A tryptophan sits in a surface loop of the target, just after two aspartates, offering a broad ring beside a patch of negative charge. The target is a DUF4259 domain-containing protein from Actinomycetes, and the binder is a nanobody.

Target: MMVEDFPAKEESIIREVLLEGLDDWVPVDRVIGMARELAEEDGEEFRGLATSVLELVLRRELMTVGEIGESGFESWLAPADAVVASVVARLDGVDWLPLGGACWLANTSAGDRLATEWLAG

Starting nanobody: QWQLVESGGGLVQAGGSLRLSCTASGFTVSKHQMGWYRQTAGNEREWVAFILRSGYTVYADSVKGRFTISRDNAKNTVYLQMNSLKPEDTAVYYCAARVRPEGGSAGEGKFYWGQGTPVTVSS

The two are predicted to dock like this:
């Protein structure tokens, strides 16, 4: 399903991350950084916003999470209903300052299609 | 006809510095995720650093604070400045460009590789 209903702040971040994902494998740092920026504008806590973005892109299968290996992107084997908790656990382990070391995101075909539709219109 | 050509490798004493260069032809480096990997004999290539299309940079833990990746779009070149070199940095260093997959998921993207430039750090 290509029609997506996102809350406004989440949509802003998701749009940018998916657009970057057309050309890059995206470190989770990008979601965290954008969430910090938007949350600070409203004096709000950023971790909840970042988690909501991760929930939306991972559970709706717009992106996958994994590691970058010699052969390219290596997706985690975690079940969809546990994957966000796994990402959050890694972020908690680095006090939400991953510096490229926690995990990476890659667009799925659905994520690519949504990003392309957003560019068109 | 994409081509990546690395240069700048060589022999250096521990504590020294080297700057590696990776010059691209057939494509524009600023339009791709670019990176450096390194390899010792009998091992898989190890990630060192990436520079994203946006200019955002990331590093492996083993090189943070010592290595800097950068690019010069006018020269279509990516650099790896390596400072405070250690014997364990001895490897063949490879430049990589992410190739966007056709018809596949983004998770199936692959690298286009340079030929490699050897670096030896003596104690």
């Amino acid at each position: 399903m290509m029609v997506e209903d996102f809350p406004a702040k989440e949509e802003s971040i998701i749009r940018e991350v998916l657009l970057e994902g057309l050309d890059d494998w995206v470190p989770v740092d990008r979601v965290i950084g954008m969430a910090r920026e938007l949350a600070e504008e409203d004096g709000e806590e950023f971790r909840g916003l970042a988690t909501s973005v991760l929930e939306l892109v991972l559970r709706r299968e717009l992106m996958t999470v994994g590691e970058i290996g010699e052969s390219g992107f290596e997706s985690w084997l975690a079940p969809a209903d546990a994957v966000v908790a796994s990402v959050v656990a890694r972020l908690d382990g680095v006090d939400w300052l991953p510096l490229g070391g926690a995990c990476w995101l890659a667009n799925t075909s659905a994520g690519d299609r949504l990003a392309t539709e957003w560019l068109a219109g | 006809q994409w081509q990546l050509v690395e240069s700048g490798g060589g022999l250096v004493q521990a504590g020294g510095s080297l700057r590696l260069s990776c010059t691209a032809s057939g494509f524009t480096v600023s339009k791709h995720q670019m990176g450096w990997y390194r390899q010792t004999a009998g091992n898989e290539r190890e990630w060192v650093a990436f520079i994203l299309r946006s200019g955002y940079t990331v590093y492996a833990d083993s090189v943070k604070g010592r290595f800097t990746i950068s690019r010069d779009n006018a020269k279509n070149t990516v650099y790896l400045q390596m400072n405070s070199l250690k014997p364990e940095d001895t490897a063949v260093y490879y430049c990589a460009a992410r190739v966007r997959p056709e018809g596949g998921s983004a998770g199936e993207g692959k690298f286009y590789w340079g030929q490699g430039t050897p670096v030896t750090v003596s104690s």

All structures and effects here are computed by comparing predicted interfaces, not measured. Numbering runs sequentially along each chain, without an antibody scheme, and residues are the nanobody's unless marked as the target's. Each round edits the working design, the best so far, and is judged against it.

Problem: H32 in CDR1 has no consistent contact with the target. What does H32→D do?

Solution: The edit is expected to reduce affinity and is dropped. No reliable pose emerges, and the contacts do not explain the loss.

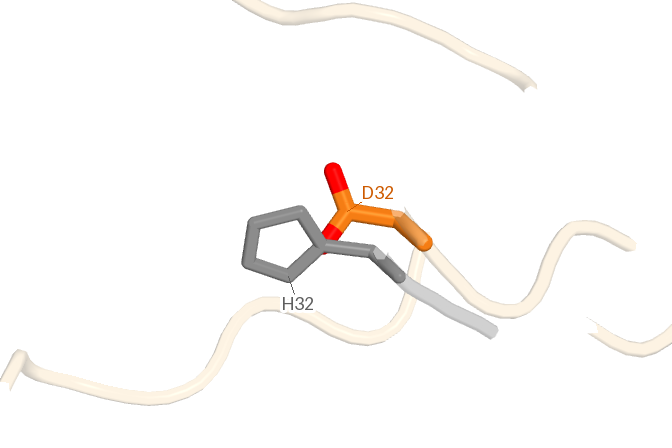
H32→D, with no target residue near enough to draw; close-ups show old side chains in gray, new ones in orange and target residues in blue. Only one of the repeated predictions is pictured each time, with dashes for its possible hydrogen bonds; a bond that most other predictions lack is treated as absent in the text.

Problem: R98 in CDR3 lies against target W25 and hydrogen-bonds to the backbone of target D23. How does R98→S fare?

Solution: It ranks lower and is set aside. The pose is uncertain, but serine is probably too short to reach both partners.

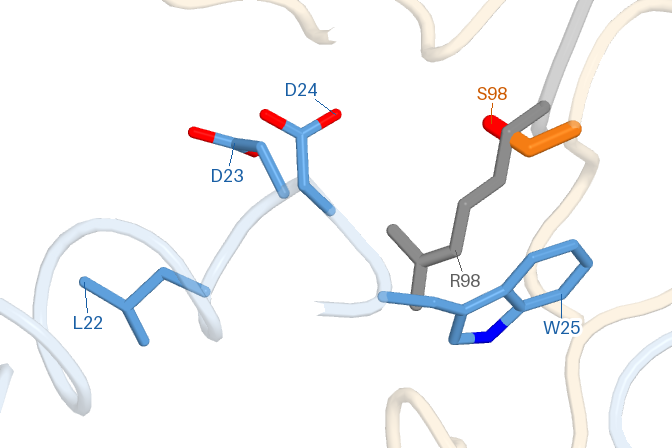
R98→S beside target L22, D23, D24 and W25.

Problem: R53 in CDR2 rests on target D23, forms a salt bridge with it, and makes a backbone hydrogen bond to target D24. What follows from R53→K?

Solution: The edit is predicted to be beneficial and enters the working design. Lysine keeps all these contacts, while framework W47 gains one with target G100. The slimmer cation may fit this acidic loop more easily.

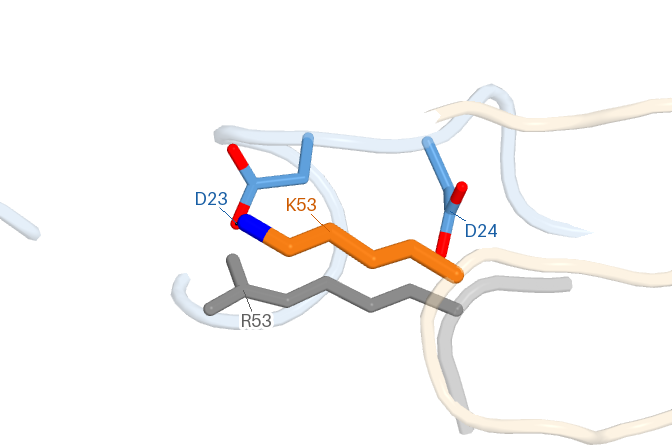
R53→K beside target D23 and D24.

Problem: Q33 in CDR1 touches target W25 and hydrogen-bonds to its backbone, while L52 in CDR2 covers target D24 and P27. What about Q33→L with L52→V?

Solution: The pair is strongly disfavored by the calculation and is discarded, with no dependable pose. Leucine cannot make glutamine's side-chain hydrogen bond and valine has less reach, so either edit could be responsible.

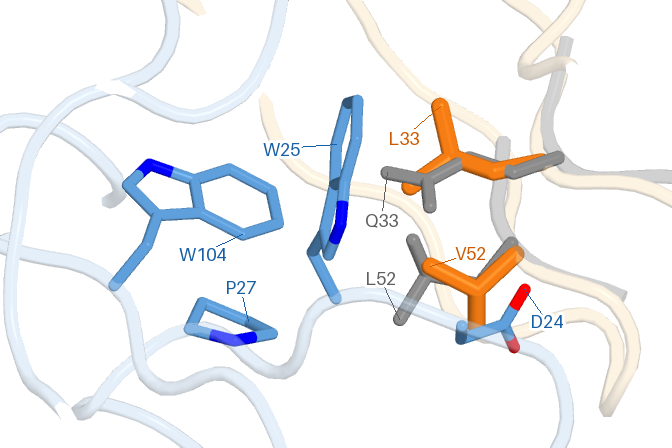
Q33→L and L52→V with target D24, W25, P27 and W104.

Problem: In CDR3, R98 contacts target D23 and W25, and G107 makes a backbone hydrogen bond to target W25. What do R98→Q and G107→A do together?

Solution: They are expected to enhance affinity, and both carry forward. Q98 preserves arginine's contacts, and A107 pairs backbone to backbone with target N107. Y37, S105 and G109 gain hydrogen bonds to the target backbone at I68, N107 and F73, respectively, although L52 loses target P27 and A106 loses a bond to target D112. CDR3 may be better seated, but neither edit can be credited alone.

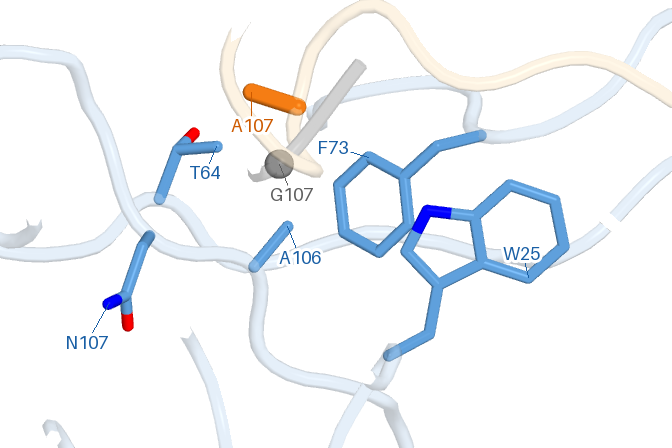
G107→A near target W25, F73 and N107.

Problem: K53 forms a salt bridge with target D23 and a backbone hydrogen bond to target D24. How does K53→Y compare?

Solution: It ranks far lower, so lysine stays. Tyrosine retains the packing and the backbone bond but loses the salt bridge, suggesting that positive charge matters here.

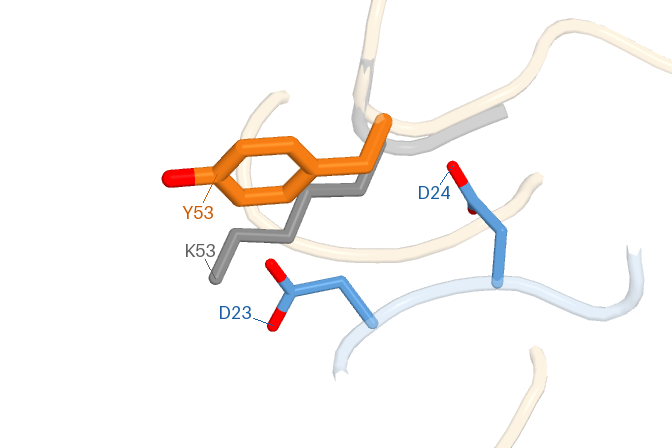
K53→Y beside target D23 and D24.

Problem: In CDR3, A107 and G109 pair with the backbones of target N107 and F73. What comes of A107→S with G109→N?

Solution: The pair is predicted to diminish binding sharply and is dropped. S107 keeps its bond, but N109 gives up target F73 and lies against target W25. Y37 and S54 also lose hydrogen bonds, despite gains at Q33 and R100. The loop may need glycine's flexibility at 109, though that edit is not isolated.

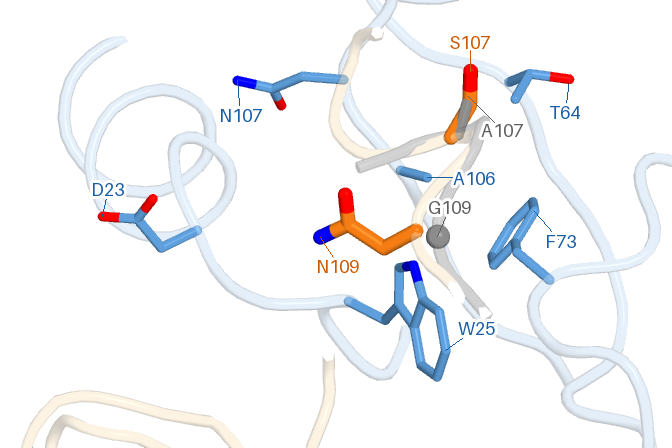
A107→S and G109→N near target W25, F73 and N107.

Problem: F111 in CDR3 sits against target W25 and I68. What is the effect of F111→Y?

Solution: It is predicted to be highly deleterious and is not kept. No trustworthy pose results; perhaps the added hydroxyl finds neither room nor a partner.

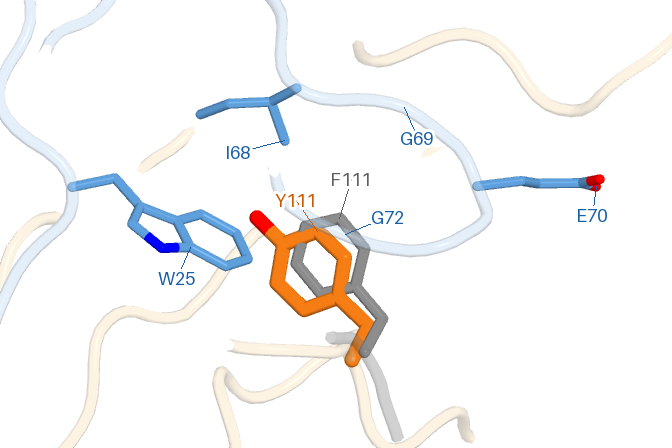
F111→Y near target W25, I68 and G72.

Problem: Q33 hydrogen-bonds to the backbone of target W25, and K53 pairs with the charge of target D23. How do Q33→Y and K53→N fare?

Solution: They are expected to reduce affinity greatly, and both are discarded. The pose is unresolved. Extra bulk at 33, lost charge at 53, or both could account for it.

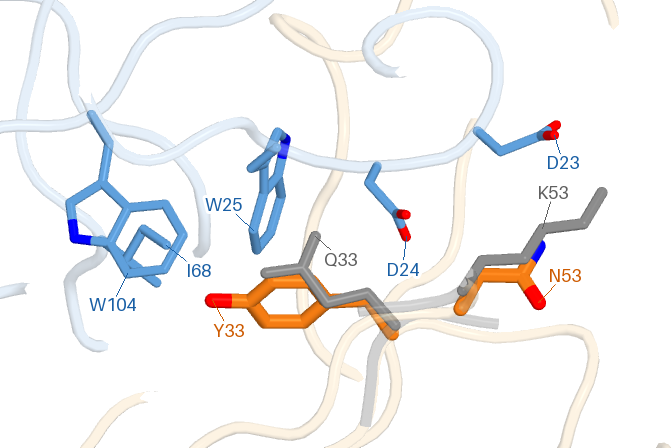
Q33→Y and K53→N near target D23, D24 and W25.

Problem: Y56 in CDR2 spans target P27, D29 and R30. What does Y56→L do?

Solution: The calculation strongly disfavors it, and tyrosine remains. The nanobody is not reliably placed, possibly because leucine cannot replace a flat ring against proline and its charged neighbors.

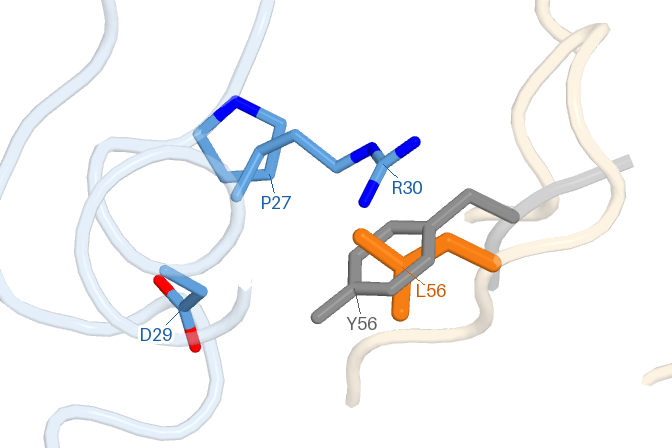
Y56→L beside target P27, D29 and R30.

Problem: V58 in CDR2 nestles among target P27, G100 and W104. What happens with V58→N?

Solution: The variant ranks far lower and is set aside. Its pose is uncertain, but a polar amide probably suits this nonpolar patch poorly.

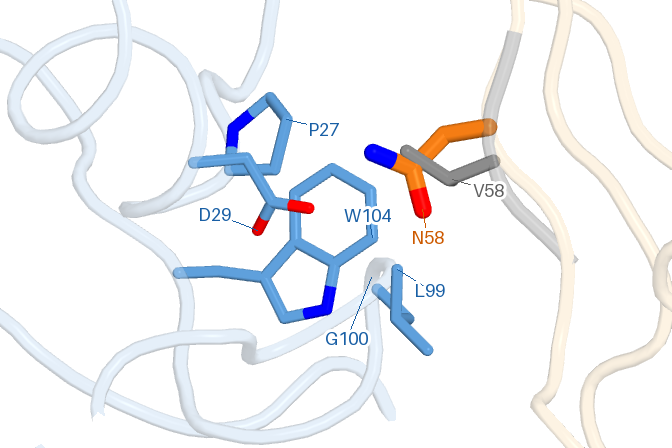
V58→N near target P27, G100 and W104.

Problem: The nanobody's A106, in CDR3, touches the target's own A106 and makes a backbone hydrogen bond to target W25. What about A106→K?

Solution: It is predicted to diminish binding greatly, so alanine stays. No clear pose emerges, and lysine may simply be too long for the space.

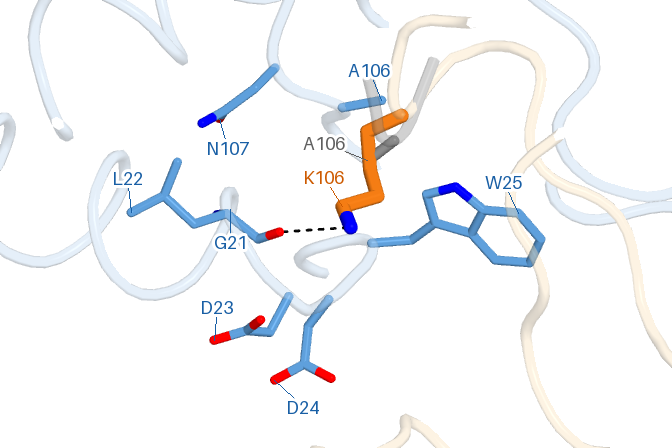
A106→K near target D23, W25, A106 and N107.

Problem: F111 still contacts target W25 and I68. How does F111→L compare?

Solution: The edit is predicted to boost binding and joins the working design. Leucine touches target W25 and G72. Q33, W47 and L52 gain contacts with target D24, W104 and P27, respectively, while Y37 loses its bond to target I68. A smaller nonpolar side chain may let the surrounding surfaces settle closer.

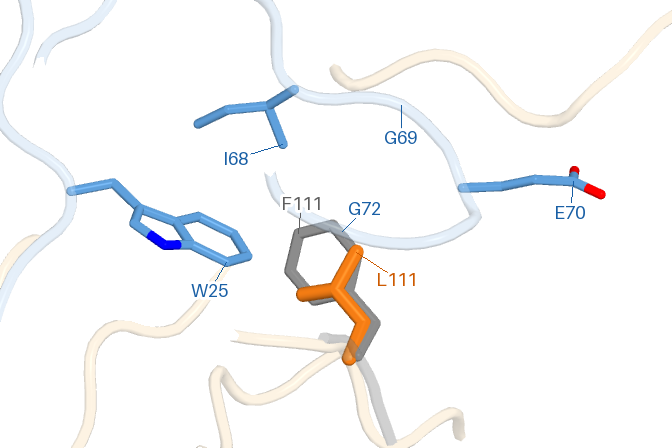
F111→L near target W25, I68 and G72.

Problem: L52 covers target D24 and P27. What follows from L52→Y?

Solution: It is predicted to be severely deleterious and is dropped. Tyrosine keeps only target D24, and K53 and R45 lose backbone hydrogen bonds to target D24 and E70. The larger ring probably shifts the nanobody out of position.

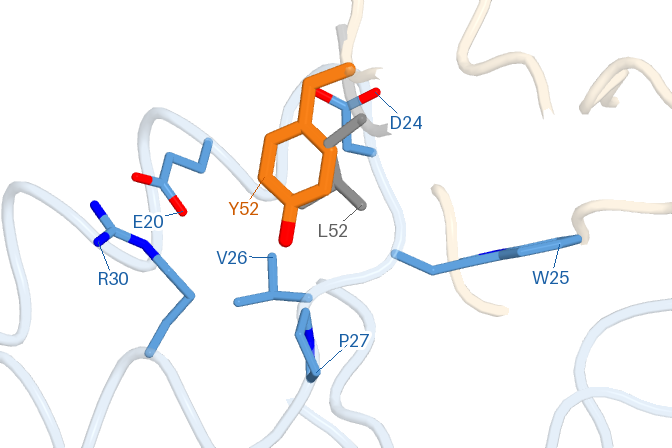
L52→Y near target D24, W25 and P27.

Problem: V58 contacts target G100 and W104, while its CDR2 neighbor Y59 only grazes target L99 and G100. What do V58→I and Y59→I do?

Solution: Together they are predicted to be neutral, leaving the working design unchanged. I58 adds target P27 and L99, and I59 just brushes the latter. Q33 and L52 lose contacts with target D24 and P27, which may offset the gains.

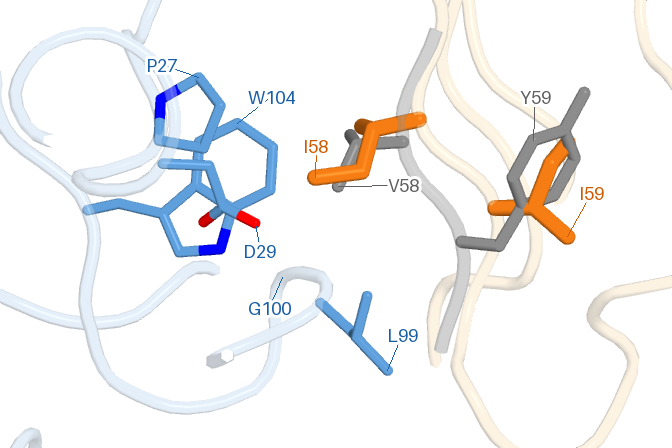
V58→I and Y59→I near target P27, L99, G100 and W104.

Problem: K31 in CDR1 has no lasting target contact, and V58 rests on target G100 and W104. What comes of K31→L with V58→N?

Solution: The pair is disfavored by the calculation and is not kept. L31 finds no steady partner. N58 touches target P27 and hydrogen-bonds to target D29 and the backbone of target G100, but leaves target W104. Polar bonds may not repay the lost nonpolar packing, and R45 also loses its salt bridge to target E70.

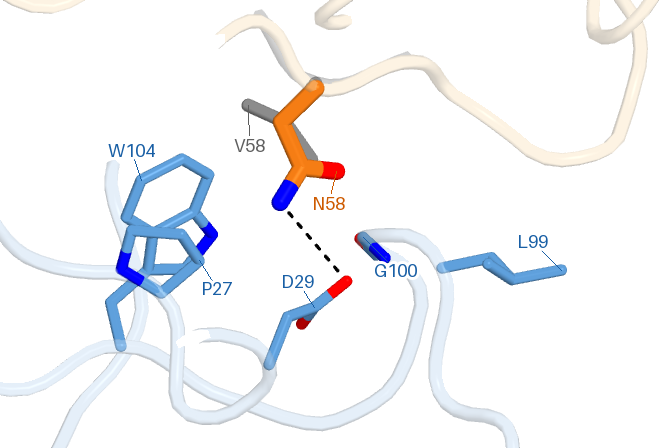
V58→N near target P27, D29, G100 and W104.

Problem: V58 meets target G100 and W104, while S105 in CDR3 touches target T108 and hydrogen-bonds to the backbone of target N107. How do V58→M and S105→R fare?

Solution: They are expected to reduce affinity substantially and are discarded. Both positions keep their contacts, and M58 adds target P27 and D29. However, W47 loses target W104, and S54 and A107 lose backbone hydrogen bonds. Either longer side chain could be disturbing its neighbors.

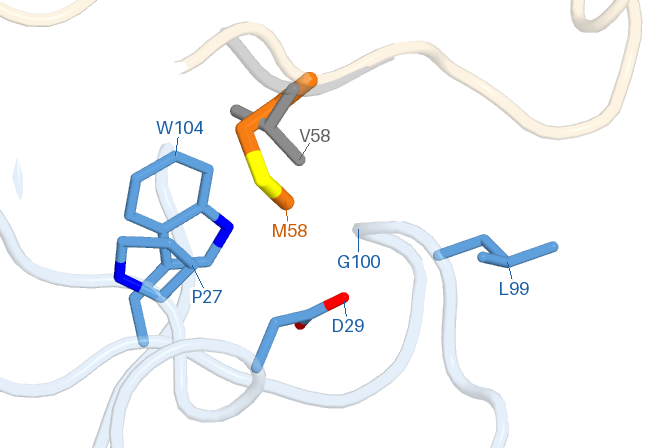
V58→M near target P27, D29, G100 and W104.

The best design overall comes from round 13. It carries R53→K, R98→Q, G107→A and F111→L, ranks far higher than the start, and has a confidently predicted interface.

Final nanobody: QWQLVESGGGLVQAGGSLRLSCTASGFTVSKHQMGWYRQTAGNEREWVAFILKSGYTVYADSVKGRFTISRDNAKNTVYLQMNSLKPEDTAVYYCAAQVRPEGGSAAEGKLYWGQGTPVTVSS

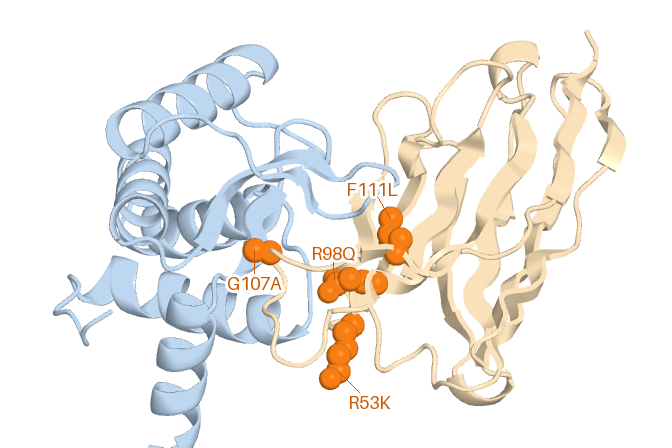
The final complex, with the target pale blue, the nanobody pale orange and side chains that differ from the start as orange spheres.

The predictions favor a binder that surrounds target W25 and bonds to the backbone of its loop. Glutamines at 33 and 98 do both, and leucine at 111 is preferred over either aromatic tried. Target D23 calls for a positive charge at 53, with lysine ahead of arginine. Around target P27 and W104, the favored set is leucine at 52, tyrosine at 56 and a branched nonpolar residue such as valine at 58, supported by W47 and F50.

In CDR3, the predictions favor small residues at 105, 106, 107 and 109, where the loop hydrogen-bonds to target W25, N107 and F73. They argue against added bulk at 52 or 106, serine at 98, asparagine at 58 and aspartate at 32, and against gaining contacts at the cost of existing backbone hydrogen bonds around CDR2.